# Minibinder changes against a putative phosphate butyryltransferase

The target is a putative phosphate butyryltransferase from Pseudomonadota.

Target sequence: METLTNRTFDELKVGDSASLVRTLTHRDIELFAAVSGDFNPAHVDPEFAKTDIFHGVVVHGMLGAALISTVLGTKLPGPGTIYLDQTLQFRHPVRVGDTLTVTLTVSEKMPKNHRVNLDCKAVNQKGEEVITGVATVMAPTEKISRPRVALPQVEVRDGPAQ

Starting binder: GYLDELKKTEKEAKELKKAAEKALKKASGAKAKRLKYIIDDLEAIIDSIEDFMKPYKAGKVSEEIMEDALEEFGEIIEDLRKRLKRLQ

In silico complex, binder last:
């Protein structure tokens, strides 16, 4: 079983980095729209989207940015991290099927209050920086190691939500 | 190496895409919509695999990121395979 293990404030060093790779699919967009309520036709209406945005659906900027939270909560610093602040710049549209490499790098440690700044960058498969920003967190002070919890299977079906 | 694994993964995606296209010929309504999304996702995965080869050859993608990409592609392909099976 996969185990999530953190890095404590004392273990972190400026320059430490972690990454994840995620391909964003039609299913991801539909699930994000359903849970967030963001039904902007640019994301969920192919007929509308093909008229204006390079002939296709684009991914919610915030869905792409949500991958930063994944790195913070599961990799660097990982479990026990408290998310405090996030700046974001959406530099290029993210299209359906783009594969994003999201990398966070520790840029500053503030010993009082165990705060850490991390530079955030999402780069698509063509090497373009599509999202940039800075995360501020409180890093955990104790080592945590927990098994990864299995999530329920989710199925998308056509029709109105209840 | 990683280039060989990318090519193997690309072949798997292409084979699954052909199976989805065959299923689409027999489908209508909501089932056809779901199959078209599976096909679109597979086309995008194939393109992403091909796009990754160039920066990897140029030394601009670490081996750790390449391992993560191969794992991600494999997971998506298996999820799409299960969805295709349920639609048939």
């Amino acid at each position: 079983m996969e185990t999530l293990t953190n890095r404590t404030f004392d273990e972190l060093k400026v320059g430490d980095s972690a990454s994840l790779v995620r391909t964003l699919t039609h299913r991801d967009i539909e699930l994000f729209a359903a849970v967030s309520g963001d039904f902007n036709p640019a994301h969920v209406d192919p007929e509308f989207a093909k008229t204006d945005i390079f002939h296709g659906v684009v991914v919610h900027g915030m869905l792409g940015a949500a991958l930063i939270s994944t790195v913070l909560g599961t990799k660097l610093p990982g479990p026990g991290t408290i998310y405090l602040d996030q700046t974001l710049q959406f530099r290029h549209p993210v299209r359906v099927g783009d594969t994003l490499t999201v990398t966070l790098t520790v840029s500053e440690k503030m010993p009082k209050n165990h705060r850490v700044n991390l530079d955030c960058k999402a780069v698509n498969q063509k090497g373009e920086e599509v999202i940039t920003g800075v995360a501020t967190v409180m890093a955990p002070t104790e080592k945590i190691s927990r098994p990864r919890v299995a999530l329920p299977q989710v199925e998308v079906r056509d029709g109105p939500a209840q | 190496g990683y280039l060989d694994e990318l090519k193997k993964t690309e072949k798997e995606a292409k084979e699954l895409k052909k199976a989805a296209e065959k299923a689409l010929k027999k489908a209508s309504g909501a089932k056809a919509k779901r199959l078209k999304y599976i096909i679109d996702d597979l086309e995008a995965i194939i393109d992403s695999i091909e796009d990754f080869m160039k920066p990897y050859k140029a030394g601009k993608v670490s081996e750790e990121i390449m391992e993560d990409a191969l794992e991600e592609f494999g997971e998506i392909i298996e999820d799409l395979r299960k969805r295709l099976k349920r639609l048939q």

All structures and binding effects here are computed predictions, not measurements.

## The contacts around target H26 and V21

K33L, D41L, F52Y and R86K together on the starting binder: probable impairment. In helix 2, L33 gives up the salt bridge to target D158, L41 loses the hydrogen bond to the target's H26 backbone, and Y52 leaves target Q125. In helix 3, K86 only grazes target E155, the arginine's salt-bridge partner. Lost polar contacts may explain the result, but no single change can be blamed.

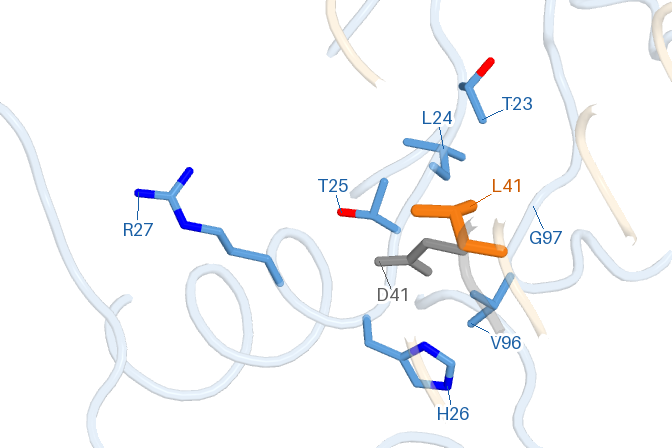
D41L near target T25 and H26, with the old side chain gray, the new one orange and target residues blue. Throughout, dashed lines are the polar contacts of just the one model drawn; some don't hold up in repeat predictions, and the text doesn't count them.

With D41Y alone, predicted affinity falls sharply. The aspartate lies against target T25 and H26 and bonds to the H26 backbone, while the mutant cannot be placed reliably. A bulky ring probably suits this site poorly.

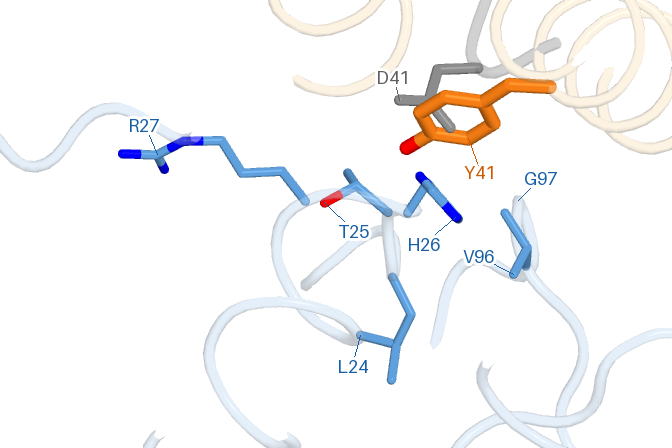
D41Y beside target T25, H26 and R27.

Under A69V, in helix 3, the binder's modelled affinity moves upward. Both side chains rest on V21 in a target strand, and the larger valine plausibly covers that hydrophobic residue better. Binder E72 meanwhile trades its salt bridge with target R22 for packing against T23. This mutant becomes the current lead.

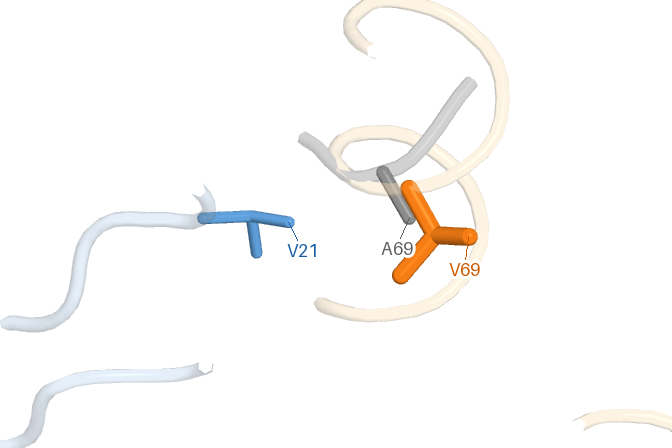
A69V next to target V21.

When you put E72Y into helix 3 of the current lead, predicted affinity falls steeply. The glutamate lies along target V21, R22 and T23 and bonds to the T23 backbone. Tyrosine keeps that bond but leaves V21, and contacts shift as far away as target D158, suggesting that the ring disturbs how the binder sits.

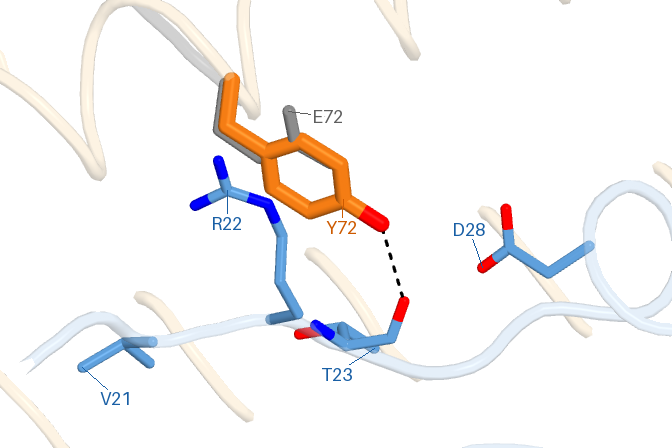
E72Y by target V21, R22 and T23, with the old binder laid onto the new pose.

As a result of D41P, computed affinity decreases greatly. Proline loses target H26 and scarcely reaches T25, and binder R86 loses its salt bridge to target E155. Proline cannot reproduce the aspartate's hydrogen bond and may also distort helix 2.

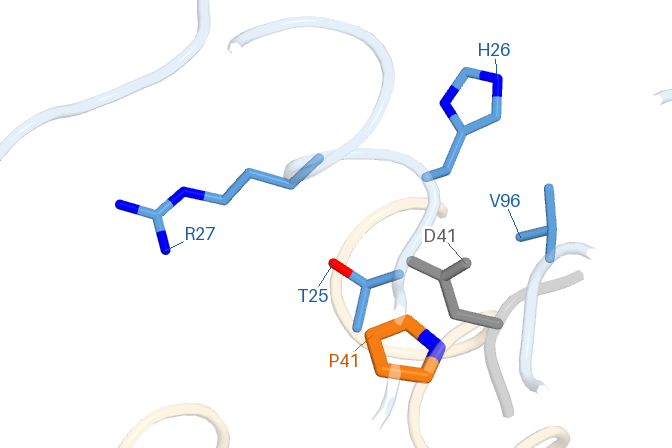
D41P near target T25 and H26.

The A30L, A44L, I65M and E72M mutant should bind much less tightly than the current lead. The original residues meet target D158, G97, T101 and the V21–T23 stretch, respectively. No dependable pose emerges, so crowding where leucines replace alanines is only a guess.

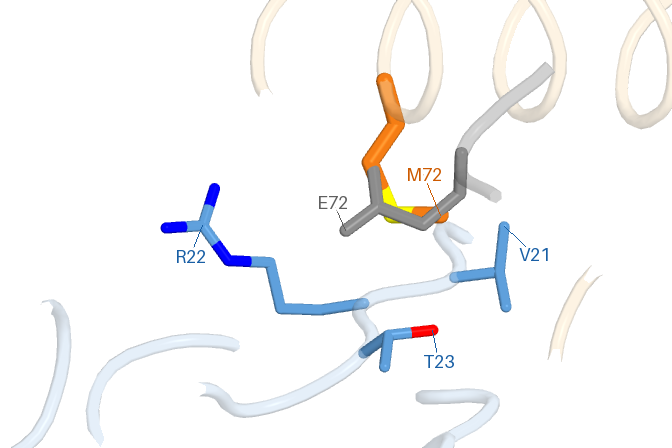
E72M alongside target V21, R22 and T23.

E72S in the current lead: probable impairment. Serine hydrogen-bonds to both the backbone and side chain of target T23, but the packing along V21–T23 disappears. Hydrogen bonding apparently cannot make up for the glutamate's reach.

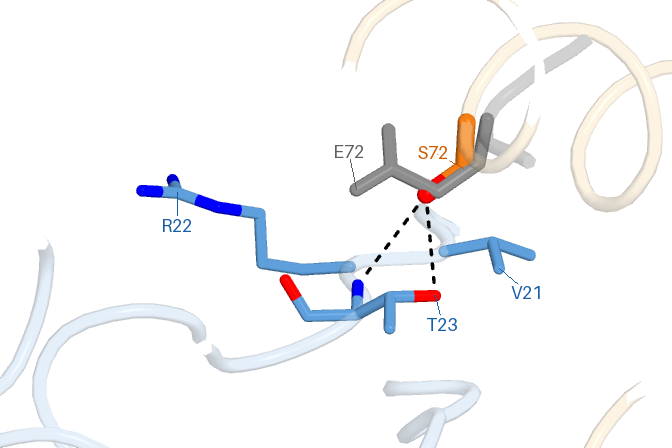
E72S with target V21, R22 and T23.

## The acidic patch and the loop at target K126

With R34L, in helix 2, predicted affinity drops a long way. Arginine forms salt bridges with target E30 and D158, whereas leucine merely brushes V156 and D158. This isolated change suggests that the acidic patch needs a positive partner.

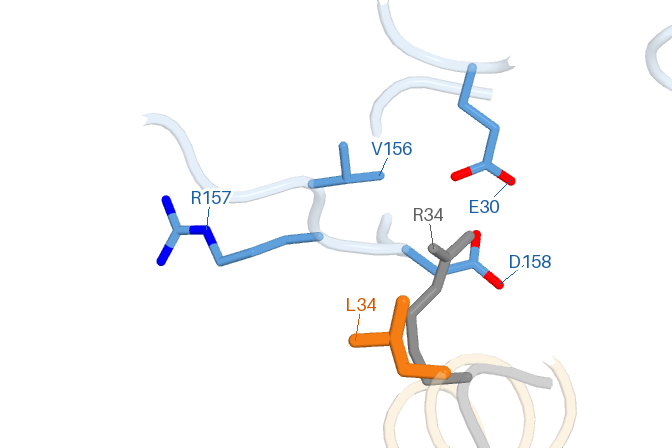
R34L near target E30, V156 and D158.

Under Y37Q, D51E, E72R and F73L, modelled affinity moves far downward. Binder Q37 swaps ring packing on target E30 for a hydrogen bond, E51 adds a bond to target Q125, and L73 settles against target T23. However, R72 keeps only target V21, losing the T23 backbone bond, and binder K33 separates from target D158. The losses seem to outweigh the new bonds.

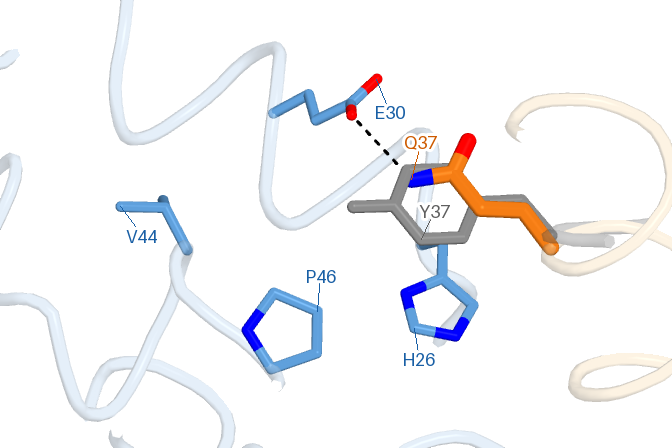
Y37Q among target H26, E30 and P46.

When you put P55Q into helix 2, predicted affinity rises. Proline hardly meets target Q125, while glutamine hydrogen-bonds to the backbone of K126 in the same loop. Binder D51 also gains a salt bridge to K126. These contacts, and perhaps a more regular helix, may account for the gain. The current lead now carries A69V and P55Q.

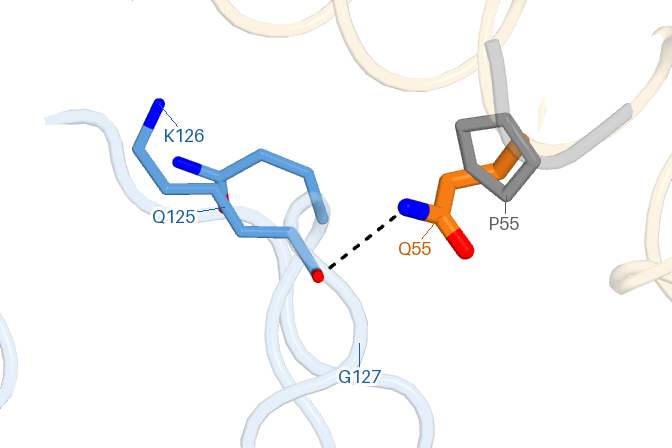
P55Q beside target Q125, K126 and G127.

As a result of A30S, K33R, F52H and F73Y, computed affinity increases. Binder S30 adds a hydrogen bond to target D158, R33 preserves the salt bridge there, and H52 retains the packing on target T99 and Q125. Y73 rests on T99 and bonds to it, where phenylalanine made only glancing contact. The new hydroxyls plausibly help, although none is tested alone and binder D51 loses its salt bridge. All these changes enter the current lead.

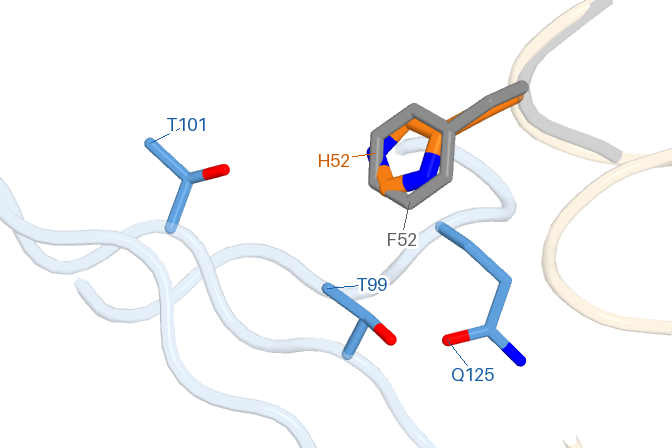
F52H near target T99, T101 and Q125.

The S30H, A44Y, Q55E and I76H mutant should bind far more weakly than the current lead. Binder H30 loses the hydrogen bond to target D158, and E55 loses the one to the target's K126 backbone, as expected when a carboxylate replaces a donor. H76 keeps the isoleucine's partners, target T23 and T25. Y44 spreads from target G97 onto V96, and its bulk may be why binder D41 parts from target H26.

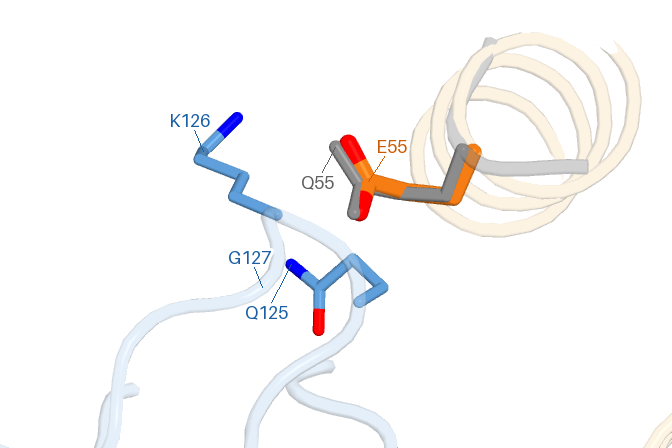
Q55E next to target Q125, K126 and G127.

## Binder helix 1

K17R in the current lead: probable wash. Neither side chain makes lasting contact with the target. A salt bridge appears between binder R33 and target E30 without evident benefit, and the change is not kept.

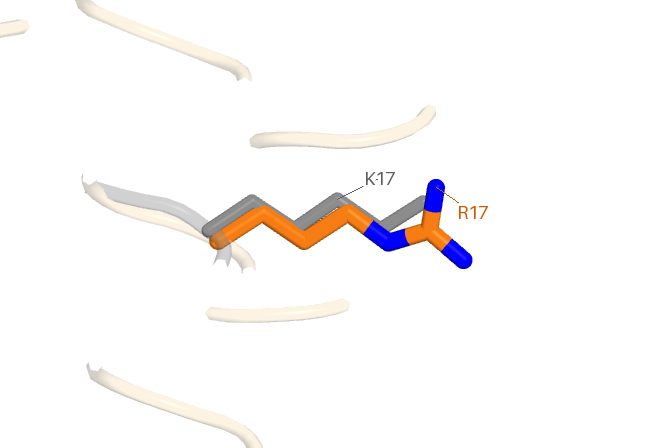
K17R, with no target residue close enough to draw.

With K8A, predicted affinity stays about where it was. This position also lacks any persistent target contact, which probably makes its charge dispensable for binding. The current lead keeps K8.

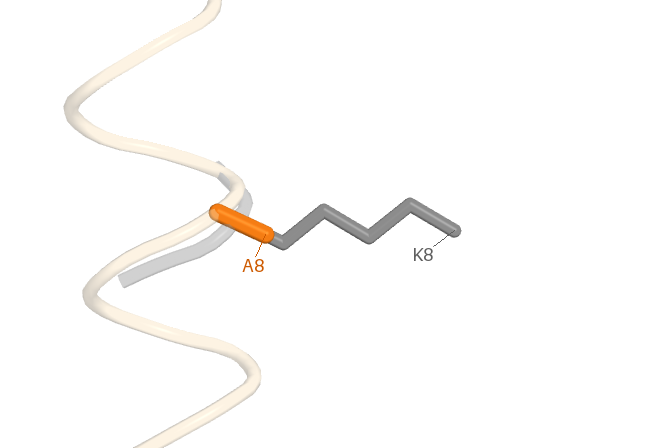
K8A, with no target residue near enough to show.

## The binding face of helices 2 and 3

Under S30R, R33W, D41L and E72Q, modelled affinity moves steeply downward. Binder R30 loses the hydrogen bond to target D158, and W33 replaces the salt bridge there with packing. L41 again lets go of target H26, while Q72 keeps its packing but not the bond to the target's T23 backbone. Binder R34 also loses target E30. The likely cause is this broad loss of polar anchors.

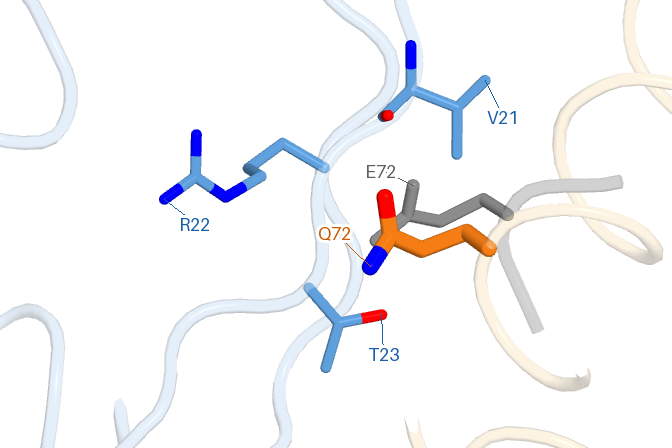
E72Q along target V21, R22 and T23.

When you put Y37F, A44G, I76V and R83M into the binder, predicted affinity rises. F37 keeps target H26 and E30 and adds P46, a suitable partner for a nonpolar ring. The smaller G44 only skims target G97, and V76 keeps target T23 but leaves T25. M83 removes a positive charge beside target R27, plausibly easing repulsion. Binder S48 exchanges its hydrogen bond to target T99 for bonds to Q125 and the G97 backbone. Credit belongs to the set, which is carried forward.

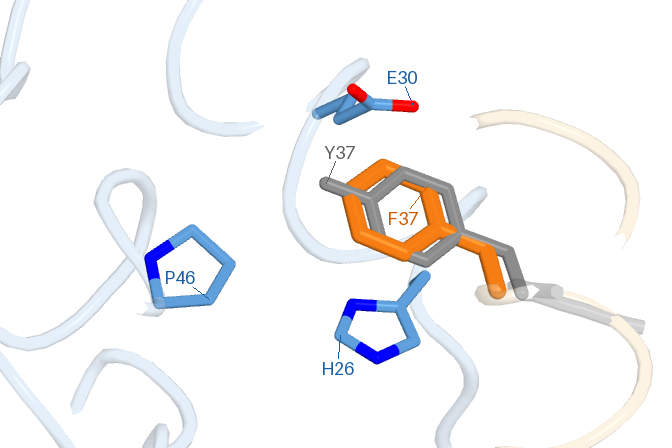
Y37F with target H26, E30 and P46.

## What the target asks of a binder

This last mutant is the best overall, predicted to bind far better than the starting design and with a confidently modelled interface. It carries A30S, K33R, Y37F, A44G, F52H, P55Q, A69V, F73Y, I76V and R83M.

Final binder: GYLDELKKTEKEAKELKKAAEKALKKASGSKARRLKFIIDDLEGIIDSIEDHMKQYKAGKVSEEIMEDVLEEYGEVIEDLRKMLKRLQ

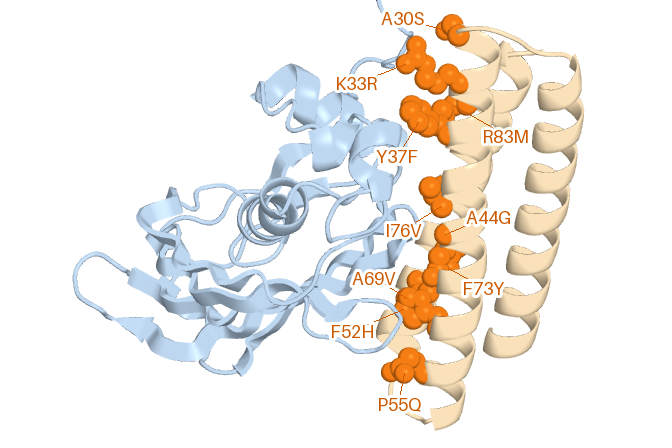
The final complex, with the target pale blue, the binder pale orange and side chains that differ from the start as orange spheres.

The predictions favor keeping binder R34 against target E30 and D158, D41 at the target's H26 backbone, and E72 along target V21–T23. Every replacement tried alone at these positions lowers predicted affinity. They also favor a modest hydrophobe, valine, at binder 69 over target V21, and glutamine at 55 to bond with the target's K126 backbone.

With support only from grouped changes, they favor serine at binder 30 and a positive charge at 33 facing target D158, an aromatic ring at 37, histidine at 52, and tyrosine at 73 against target T99. The same goes for a very small residue at binder 44, valine at 76, and a neutral residue at 83 near target R27.

The changes to avoid are rings or proline at binder 41, a ring or a short side chain at 72, probably bulk at 30 and 44, and hydrophobes in place of the charges facing the target's acidic patch.